Q: The target is a peptidase S26 domain-containing protein from the Burkholderia cepacia complex.

Target sequence: MYSIGWNNSPSLPGTVHLVSRWDKTPRYDERIEFTWRGKRFLPRGVDHVSFVKEVAGLPGDTIIVVNDSPCNLVDYYCRAEHTKAVKVFVKRADGKVVPIGVAKPYTRKSQTLETVHAGTVPTGYVFVRGTHPDSLDSRYVDGGLVKLSDIQGVAKWWF

Starting minibinder: QFKMEFLSIVENKDGTYTVRFDLLVLVKGKLEEFLVIKALKNKKEALKLVKNKEKFGEKIEKFLN

Folding the sequences together gives this model.
Amino acid sequence: MYSIGWNNSPSLPGTVHLVSRWDKTPRYDERIEFTWRGKRFLPRGVDHVSFVKEVAGLPGDTIIVVNDSPCNLVDYYCRAEHTKAVKVFVKRADGKVVPIGVAKPYTRKSQTLETVHAGTVPTGYVFVRGTHPDSLDSRYVDGGLVKLSDIQGVAKWWF
Amino acid sequence: QFKMEFLSIVENKDGTYTVRFDLLVLVKGKLEEFLVIKALKNKKEALKLVKNKEKFGEKIEKFLN
């Protein structure tokens, strides 16, 4: 069942974020407001949107991607592999491996989404995550990793 | 003591509305400036928040102090 709502809202309804205009330093498990540079799903005439997401990974951290498909057959029944999900983790500088969640290579309209590639978070970028299963965050290549220069501020409080 | 100014109200694709304010506020004697972001379920609730921005600012100030 692939009922994923496309949502460019920076937060869940009811939550208030107080985002500092001065502090733009990304830190593990803090929320940042940033310009999302993804292009694929923007409304026509919109160049960018702003999101609030948690920082899960910093430059130098390791992105780990493992297959989350129950399908282990190599024949016809596994040809729907383009819809296969992956589990994504980030190994932090202290060696801690944090779960990010499942990335689904499709939308509810069956459009293909490129999931993040395993590797190192490059210098000048951070890995962000949302809590919703369908969060459009660093699990996906389009808009994925967040440039430090696109960080607008650190959320100091939310409630 | 605070000063809260309405910045924007934007309809999201899921039908929720995001409201943004600029808040200048004293937090334990220090002047701080925040972008205040809140998403609401519908336009009526978003407009109500904008109309009541002073009450909303007061609640945030109390929360911070």

A: Every structure and every effect on binding here comes from computation, not experiment.

Q: The first step changes the binder by L7Q. Claim: the variant and the template, meaning the best design so far, bind about equally. True or false?

A: True, by prediction. Binder L7, on strand 1, only grazes target R21, and glutamine makes no lasting contact, so there seems little to lose. The template stays.

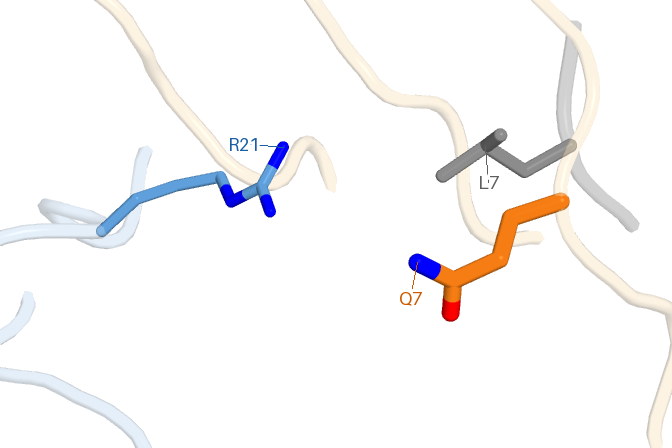
L7Q near target R21, with the old side chain gray, the new one orange and target residues blue. These views use one predicted model apiece and draw its polar contacts as dashes; the text follows the consensus of the predictions, so the two can differ.

Q: Does L7W+R20E bring about stronger binding than the template's?

A: No, predicted binding weakens sharply, and the pair is dropped. Binder R20, on strand 2, lies at the fringe of target E33 and S50, but the variant has no reliable bound structure. Glutamate might repel target E33, or the bulky tryptophan might disrupt the fit.

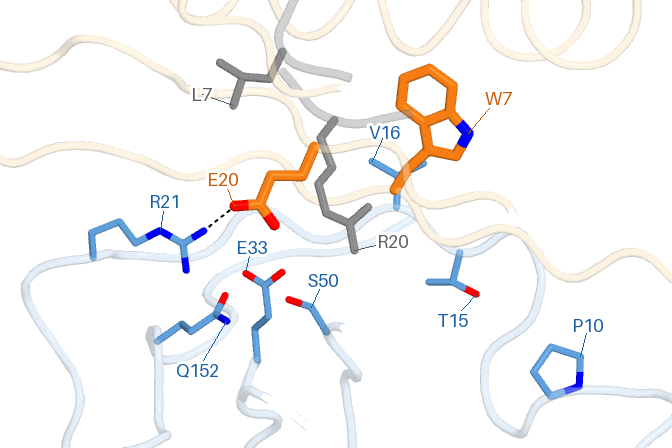
L7W+R20E, with target residues including R21, E33 and S50.

Q: Can you tell me whether L35T damages the interface?

A: No, it likely benefits binding, and it enters the template. Binder position 35 is on strand 3, which pairs backbone to backbone with the target. Leucine rests against target R21 and E33. Threonine keeps the backbone hydrogen bond to target V19 and adds a hydrogen bond to R21. Binder R20 also gains a salt bridge to target E33, and binder I37 meets target V19. A small polar side chain probably suits these charged surroundings better.

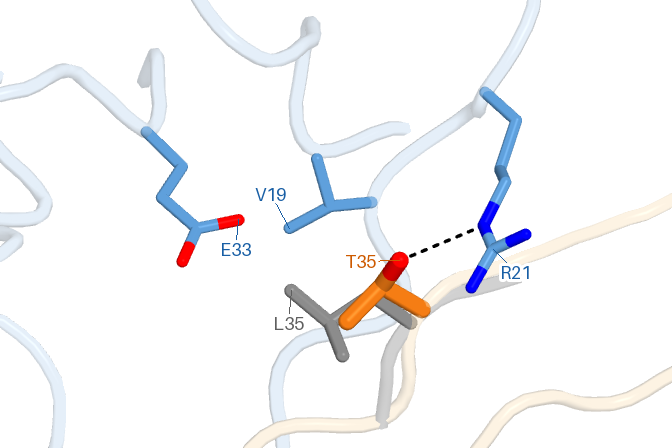
L35T with target V19, R21 and E33.

Q: Gain, loss or no change from K59M?

A: No change is predicted. On the binder's helix, methionine reaches target F159, where lysine has no lasting contact. The extra nonpolar contact apparently adds little, and K59 stays.

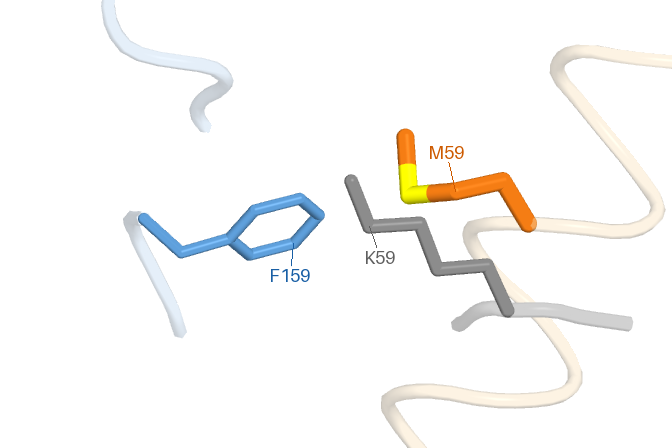
K59M with target F159.

Q: Claim: T35L+A39G and the template bind about equally. True or false?

A: False; the variant is predicted to bind far worse, with no dependable placement on the target, and is discarded. It amounts to the starting design plus A39G, which points to the glycine. Binder A39, on strand 3, makes a backbone hydrogen bond to target G14, and glycine's flexibility may loosen that pairing.

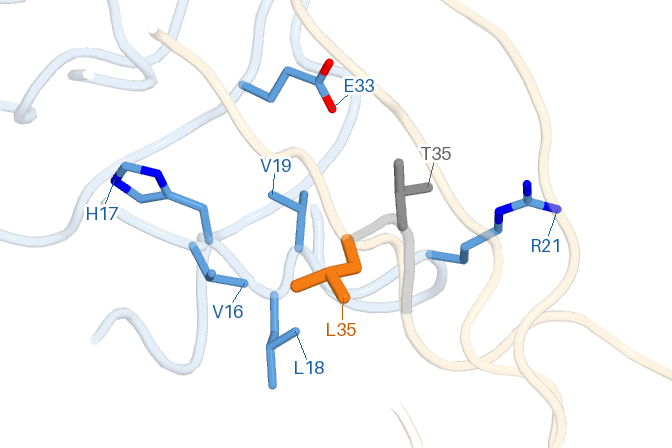
T35L laid onto the earlier design's pose, with target residues including V19, R21 and E33.

Q: Does L7W+K38F strengthen binding?

A: No, modelled binding is much weaker, and the template stands. Binder K38, on strand 3, lies against target G14 and V16, but the variant's position is too uncertain to assign contacts. Both steps containing L7W end this way, which casts suspicion on it, though it never appears alone.

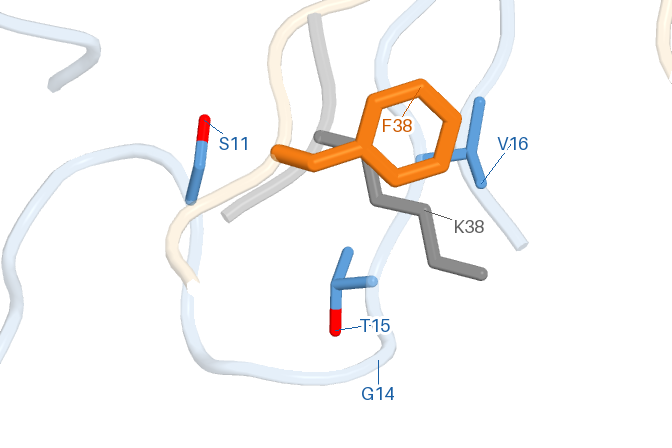
K38F laid onto the earlier design's pose, with target S11, G14, T15 and V16.

Q: Would I37L harm the interface?

A: No, binding likely holds. Either side chain at this strand 3 position touches target V19 and E33, and the backbone bond to target H17 persists. Binder A39 switches its backbone partner from target G14 to T15, to no evident advantage. I37 stays.

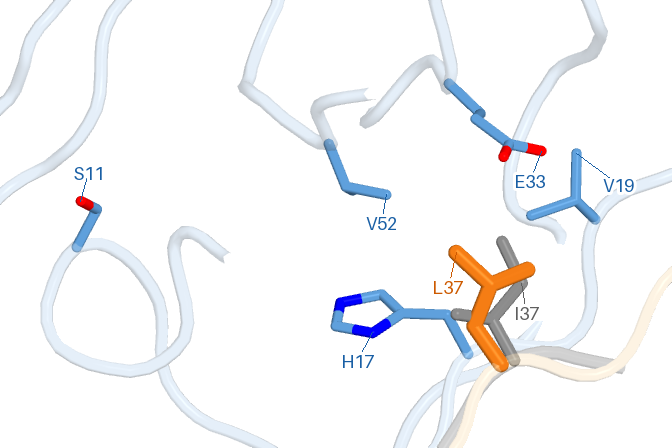
I37L with target residues including H17, V19 and E33.

Q: Gain, loss or no change from F34Q?

A: A predicted loss, so it is left out. Binder F34, on strand 3, covers target L18, V19, K156 and W157. Glutamine retains only L18 and W157, and new contacts elsewhere do not compensate. A polar amide is probably a poor match for this largely hydrophobic patch.

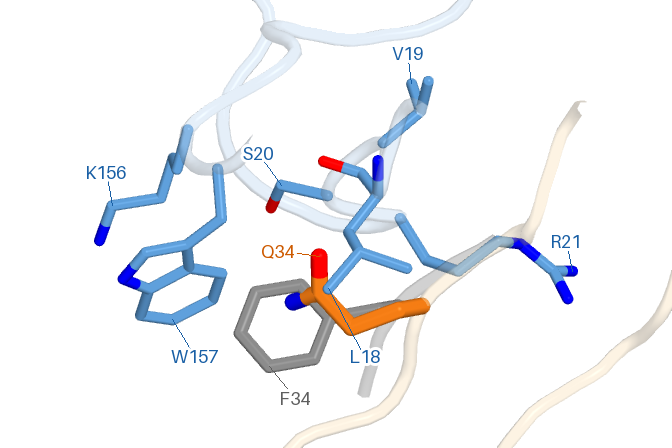
F34Q with target residues including L18, V19, K156 and W157.

Q: Claim: D22R+F34L and the template bind about equally. True or false?

A: False; the variant is predicted to bind better and becomes the template. Binder L34 keeps hydrophobic contact with target V19 and W157. Binder E32 now meets target W157, binder E33 hydrogen-bonds to target W22, and binder F63 reaches target L18. On strand 2, however, D22R trades a salt bridge with target R21 for contact between like charges, which hardly explains a gain. Neither change can take the credit alone.

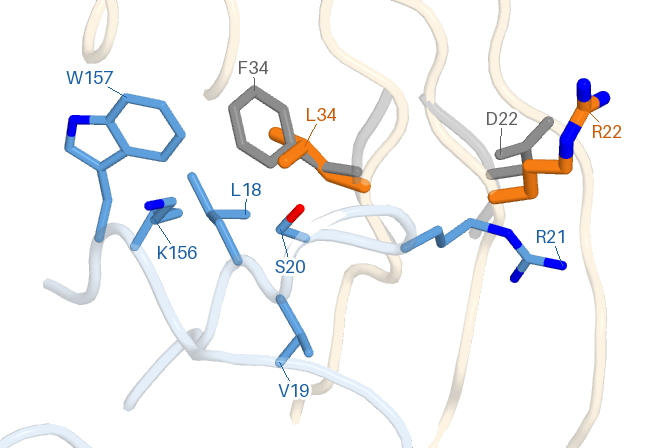
D22R+F34L with target residues including L18, V19, R21 and W157.

Q: Does R20K+L34F bring about stronger binding?

A: No, predicted binding matches the template, which is kept. Binder K20 preserves the salt bridge to target E33 and hydrogen-bonds to target S50, so either positive side chain seems to serve. Phenylalanine spreads across more of the target, but binder R22, E32 and F63 each lose a contact, perhaps offsetting that.

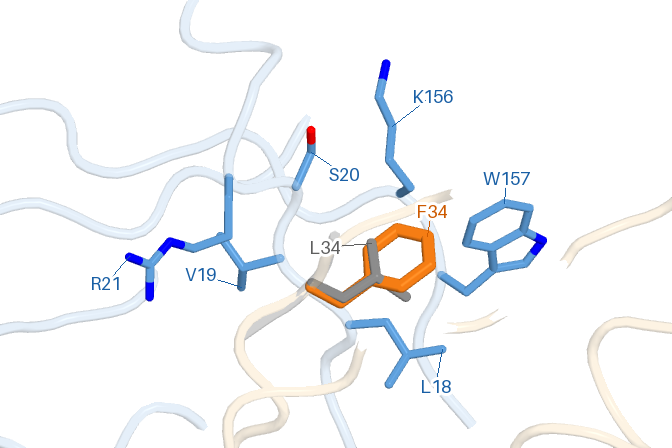
L34F with target L18, V19, S20, R21, K156 and W157.

Q: Can you tell me whether L34R+L64M damages the interface?

A: Yes, binding likely suffers badly, and neither is kept. Binder positions 34 and 64, the latter on the helix, both lose touch with target W157, and binder E33 loses its backbone bond to target R21. A charge on the hydrophobic patch is a plausible cause, in keeping with F34Q, though methionine may contribute.

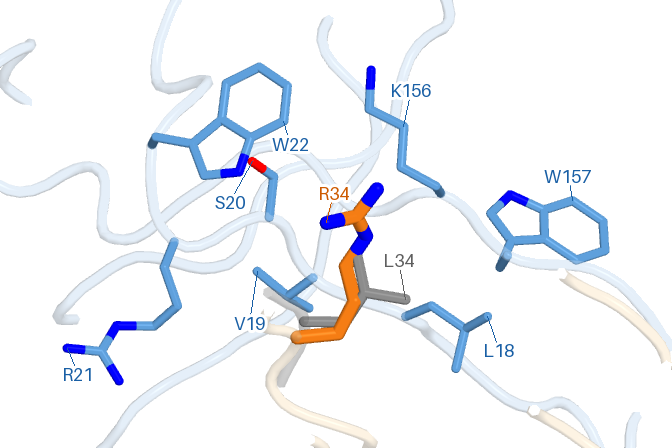
L34R with target residues including L18, V19, R21 and W157.

Q: Gain, loss or no change from R22S+E33D?

A: No change is expected, so the template remains. Serine at binder position 22 removes the like-charge contact with target R21. On strand 3, the shorter D33 keeps the backbone bond and salt bridge to R21 but loses target W22, while binder E32 gains a salt bridge to target K156. These shifts may cancel.

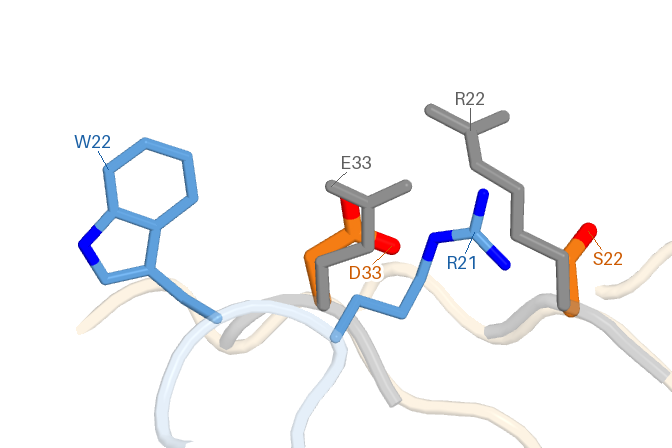
R22S+E33D with target R21 and W22.

Q: Claim: L31P+L34F and the template bind about equally. True or false?

A: True, as modelled, and neither is adopted. Binder L31, on strand 3, only brushes target W22, so proline gives up little. F34 again broadens its own contacts while the same three binder residues lose theirs, suggesting that the larger ring offers no net advantage.

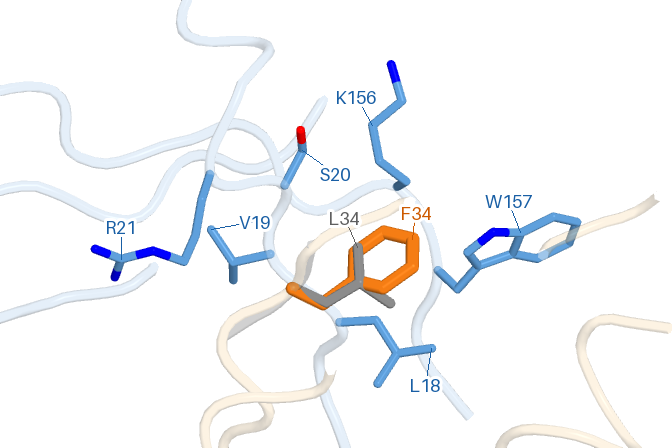
L34F with target residues including L18, V19, K156 and W157.

Q: Does V36H strengthen binding?

A: No, predicted binding falls steeply, and no trustworthy complex emerges. Binder V36 sits against target L18 in the middle of the paired strand. A larger, more polar ring probably fits poorly there, and valine also favors strand geometry. V36 stays.

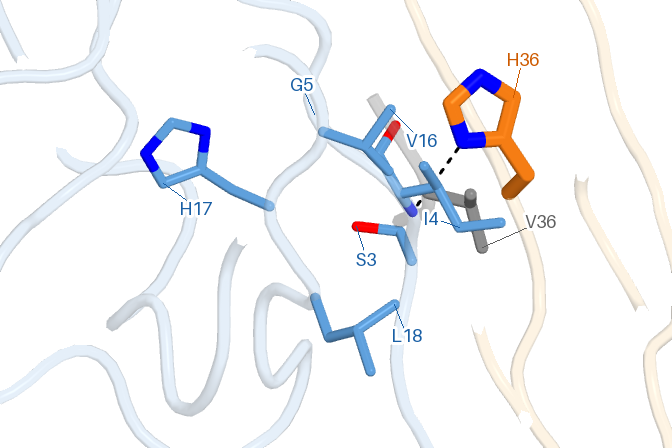
V36H with target residues including V16, H17 and L18.

Q: Would L34M damage the interface?

A: No, binding likely holds, and leucine stays. Methionine keeps target V19 and W157 and adds L18, while a few contacts elsewhere slip away. Binder position 34 appears to need hydrophobic character more than one exact shape.

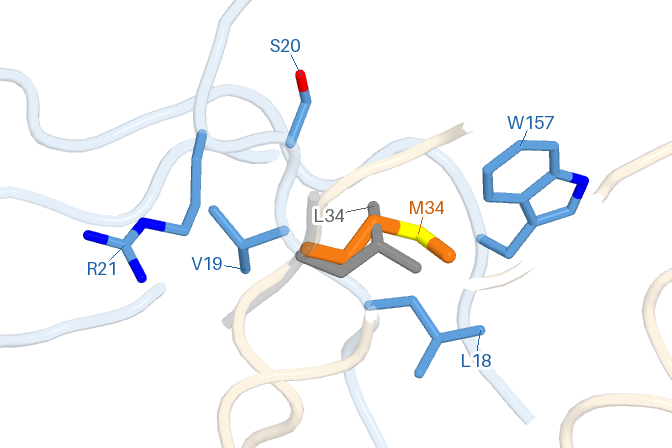
L34M with target residues including L18, V19 and W157.

Q: Gain, loss or no change from K13G+E33D?

A: A predicted gain, and both join the template. In a binder loop, K13 touches target W6 and hydrogen-bonds to the backbone of target F41, whereas glycine only skims that area. Binder D33 keeps its backbone bond and salt bridge to target R21 and still touches target W22, though without the hydrogen bond. Binder E32 again gains its salt bridge to target K156. Glycine may relax the loop, but E33D gives no gain alongside R22S and neither change is tried alone, so the cause is unresolved.

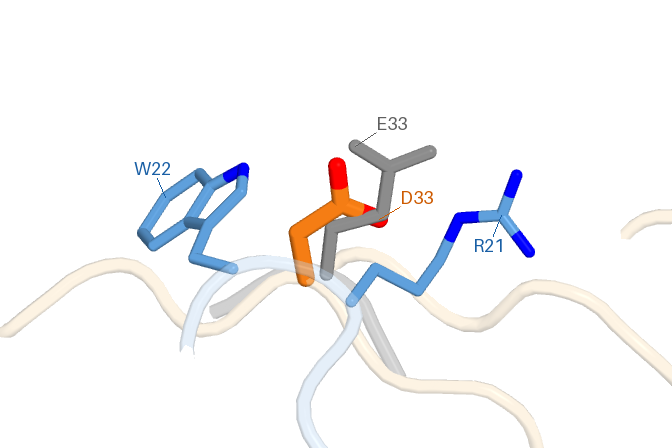
E33D with target R21 and W22.

Q: Claim: E32W and the template bind about equally. True or false?

A: True, according to the prediction. On binder strand 3, tryptophan lies against target K156 and W157, perhaps making up for glutamate's lost salt bridge to K156. E32 is retained.

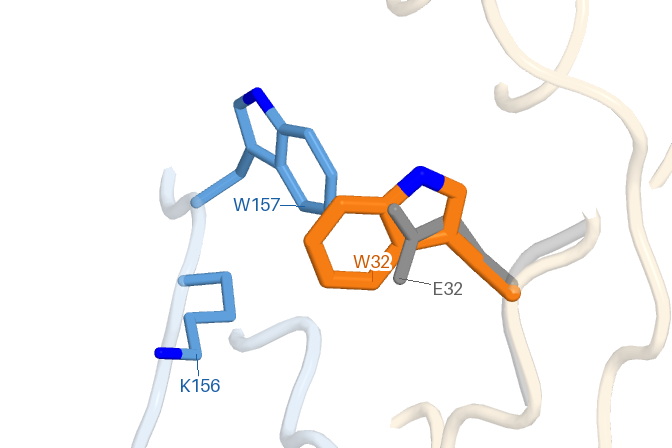
E32W with target K156 and W157.

Q: Does K38H bring about stronger binding?

A: No, computed binding matches the template, so lysine stays. Histidine keeps the contacts with target G14 and V16 and adds a hydrogen bond to the backbone of target T15, with no evident benefit. Binder position 38 can therefore accept at least one kind of ring.

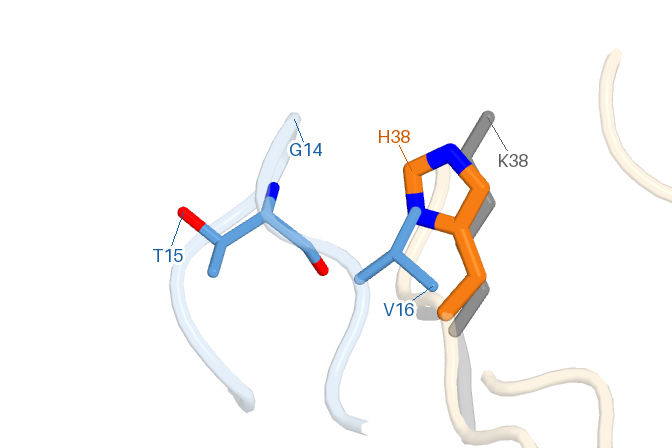
K38H with target G14, T15 and V16.

Q: Can you tell me whether F63R+L64V damages the interface?

A: No, binding likely holds, and the template stands. At the end of the binder's helix, R63 keeps target F159 but loses W157, while V64 keeps W157 but loses target L18. Binder V27 and L34 pick up W157 and L18 respectively, which may compensate.

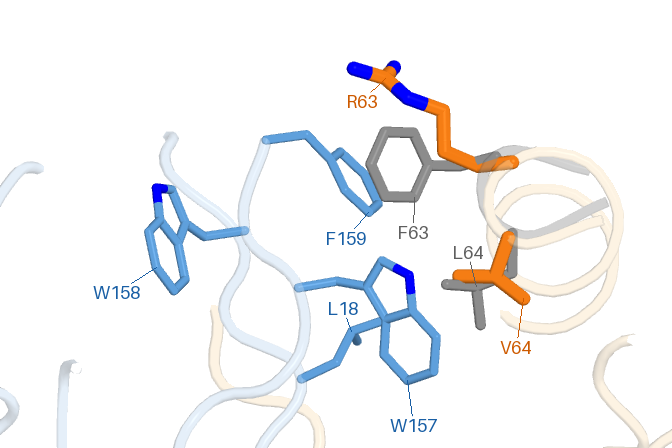
F63R+L64V with target L18, W157, W158 and F159.

Q: Which design comes out best overall?

A: The one carrying K13G+D22R+E33D+F34L+L35T. It is predicted to bind far better than the start, and its interface is modelled with confidence.

Final sequence: QFKMEFLSIVENGDGTYTVRFRLLVLVKGKLEDLTVIKALKNKKEALKLVKNKEKFGEKIEKFLN

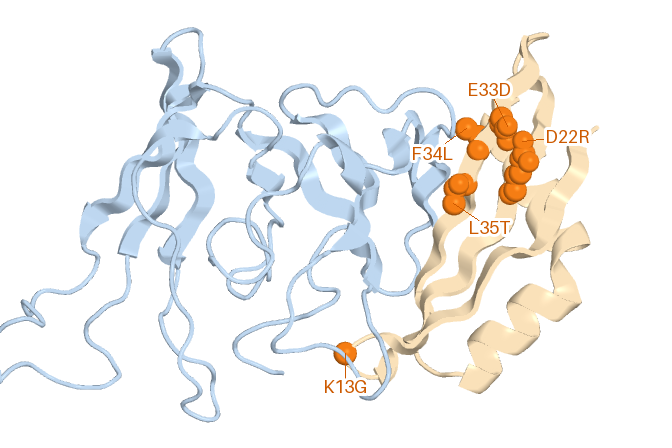
The final complex, with the target pale blue, the binder pale orange and side chains that differ from the start as orange spheres.

Q: What does this target want from a binder?

A: The predictions favor a strand paired along the target's edge, with binder positions 33, 35, 37 and 39 making backbone bonds to target R21, V19, H17 and G14.

The side chains meet two kinds of surface. The hydrophobic one, formed by target V16, L18, W157 and F159, is covered by binder positions 34 and 36 and helix residues F56, I60, F63 and L64. Leucine, methionine or phenylalanine suits 34, and valine suits 36, while the helix end is more forgiving. The charged surface favors an acid at binder 33 and threonine at 35 toward target R21, and arginine or lysine at binder 20 toward target E33. Isoleucine or leucine serves at binder 37.

The predictions argue against a polar or charged side chain at binder 34, histidine at 36 and glycine at 39. Tryptophan at 7 and glutamate at 20 are suspect, though seen only in pairs. Extra contacts alone, as with K59M or K38H, need not improve predicted binding.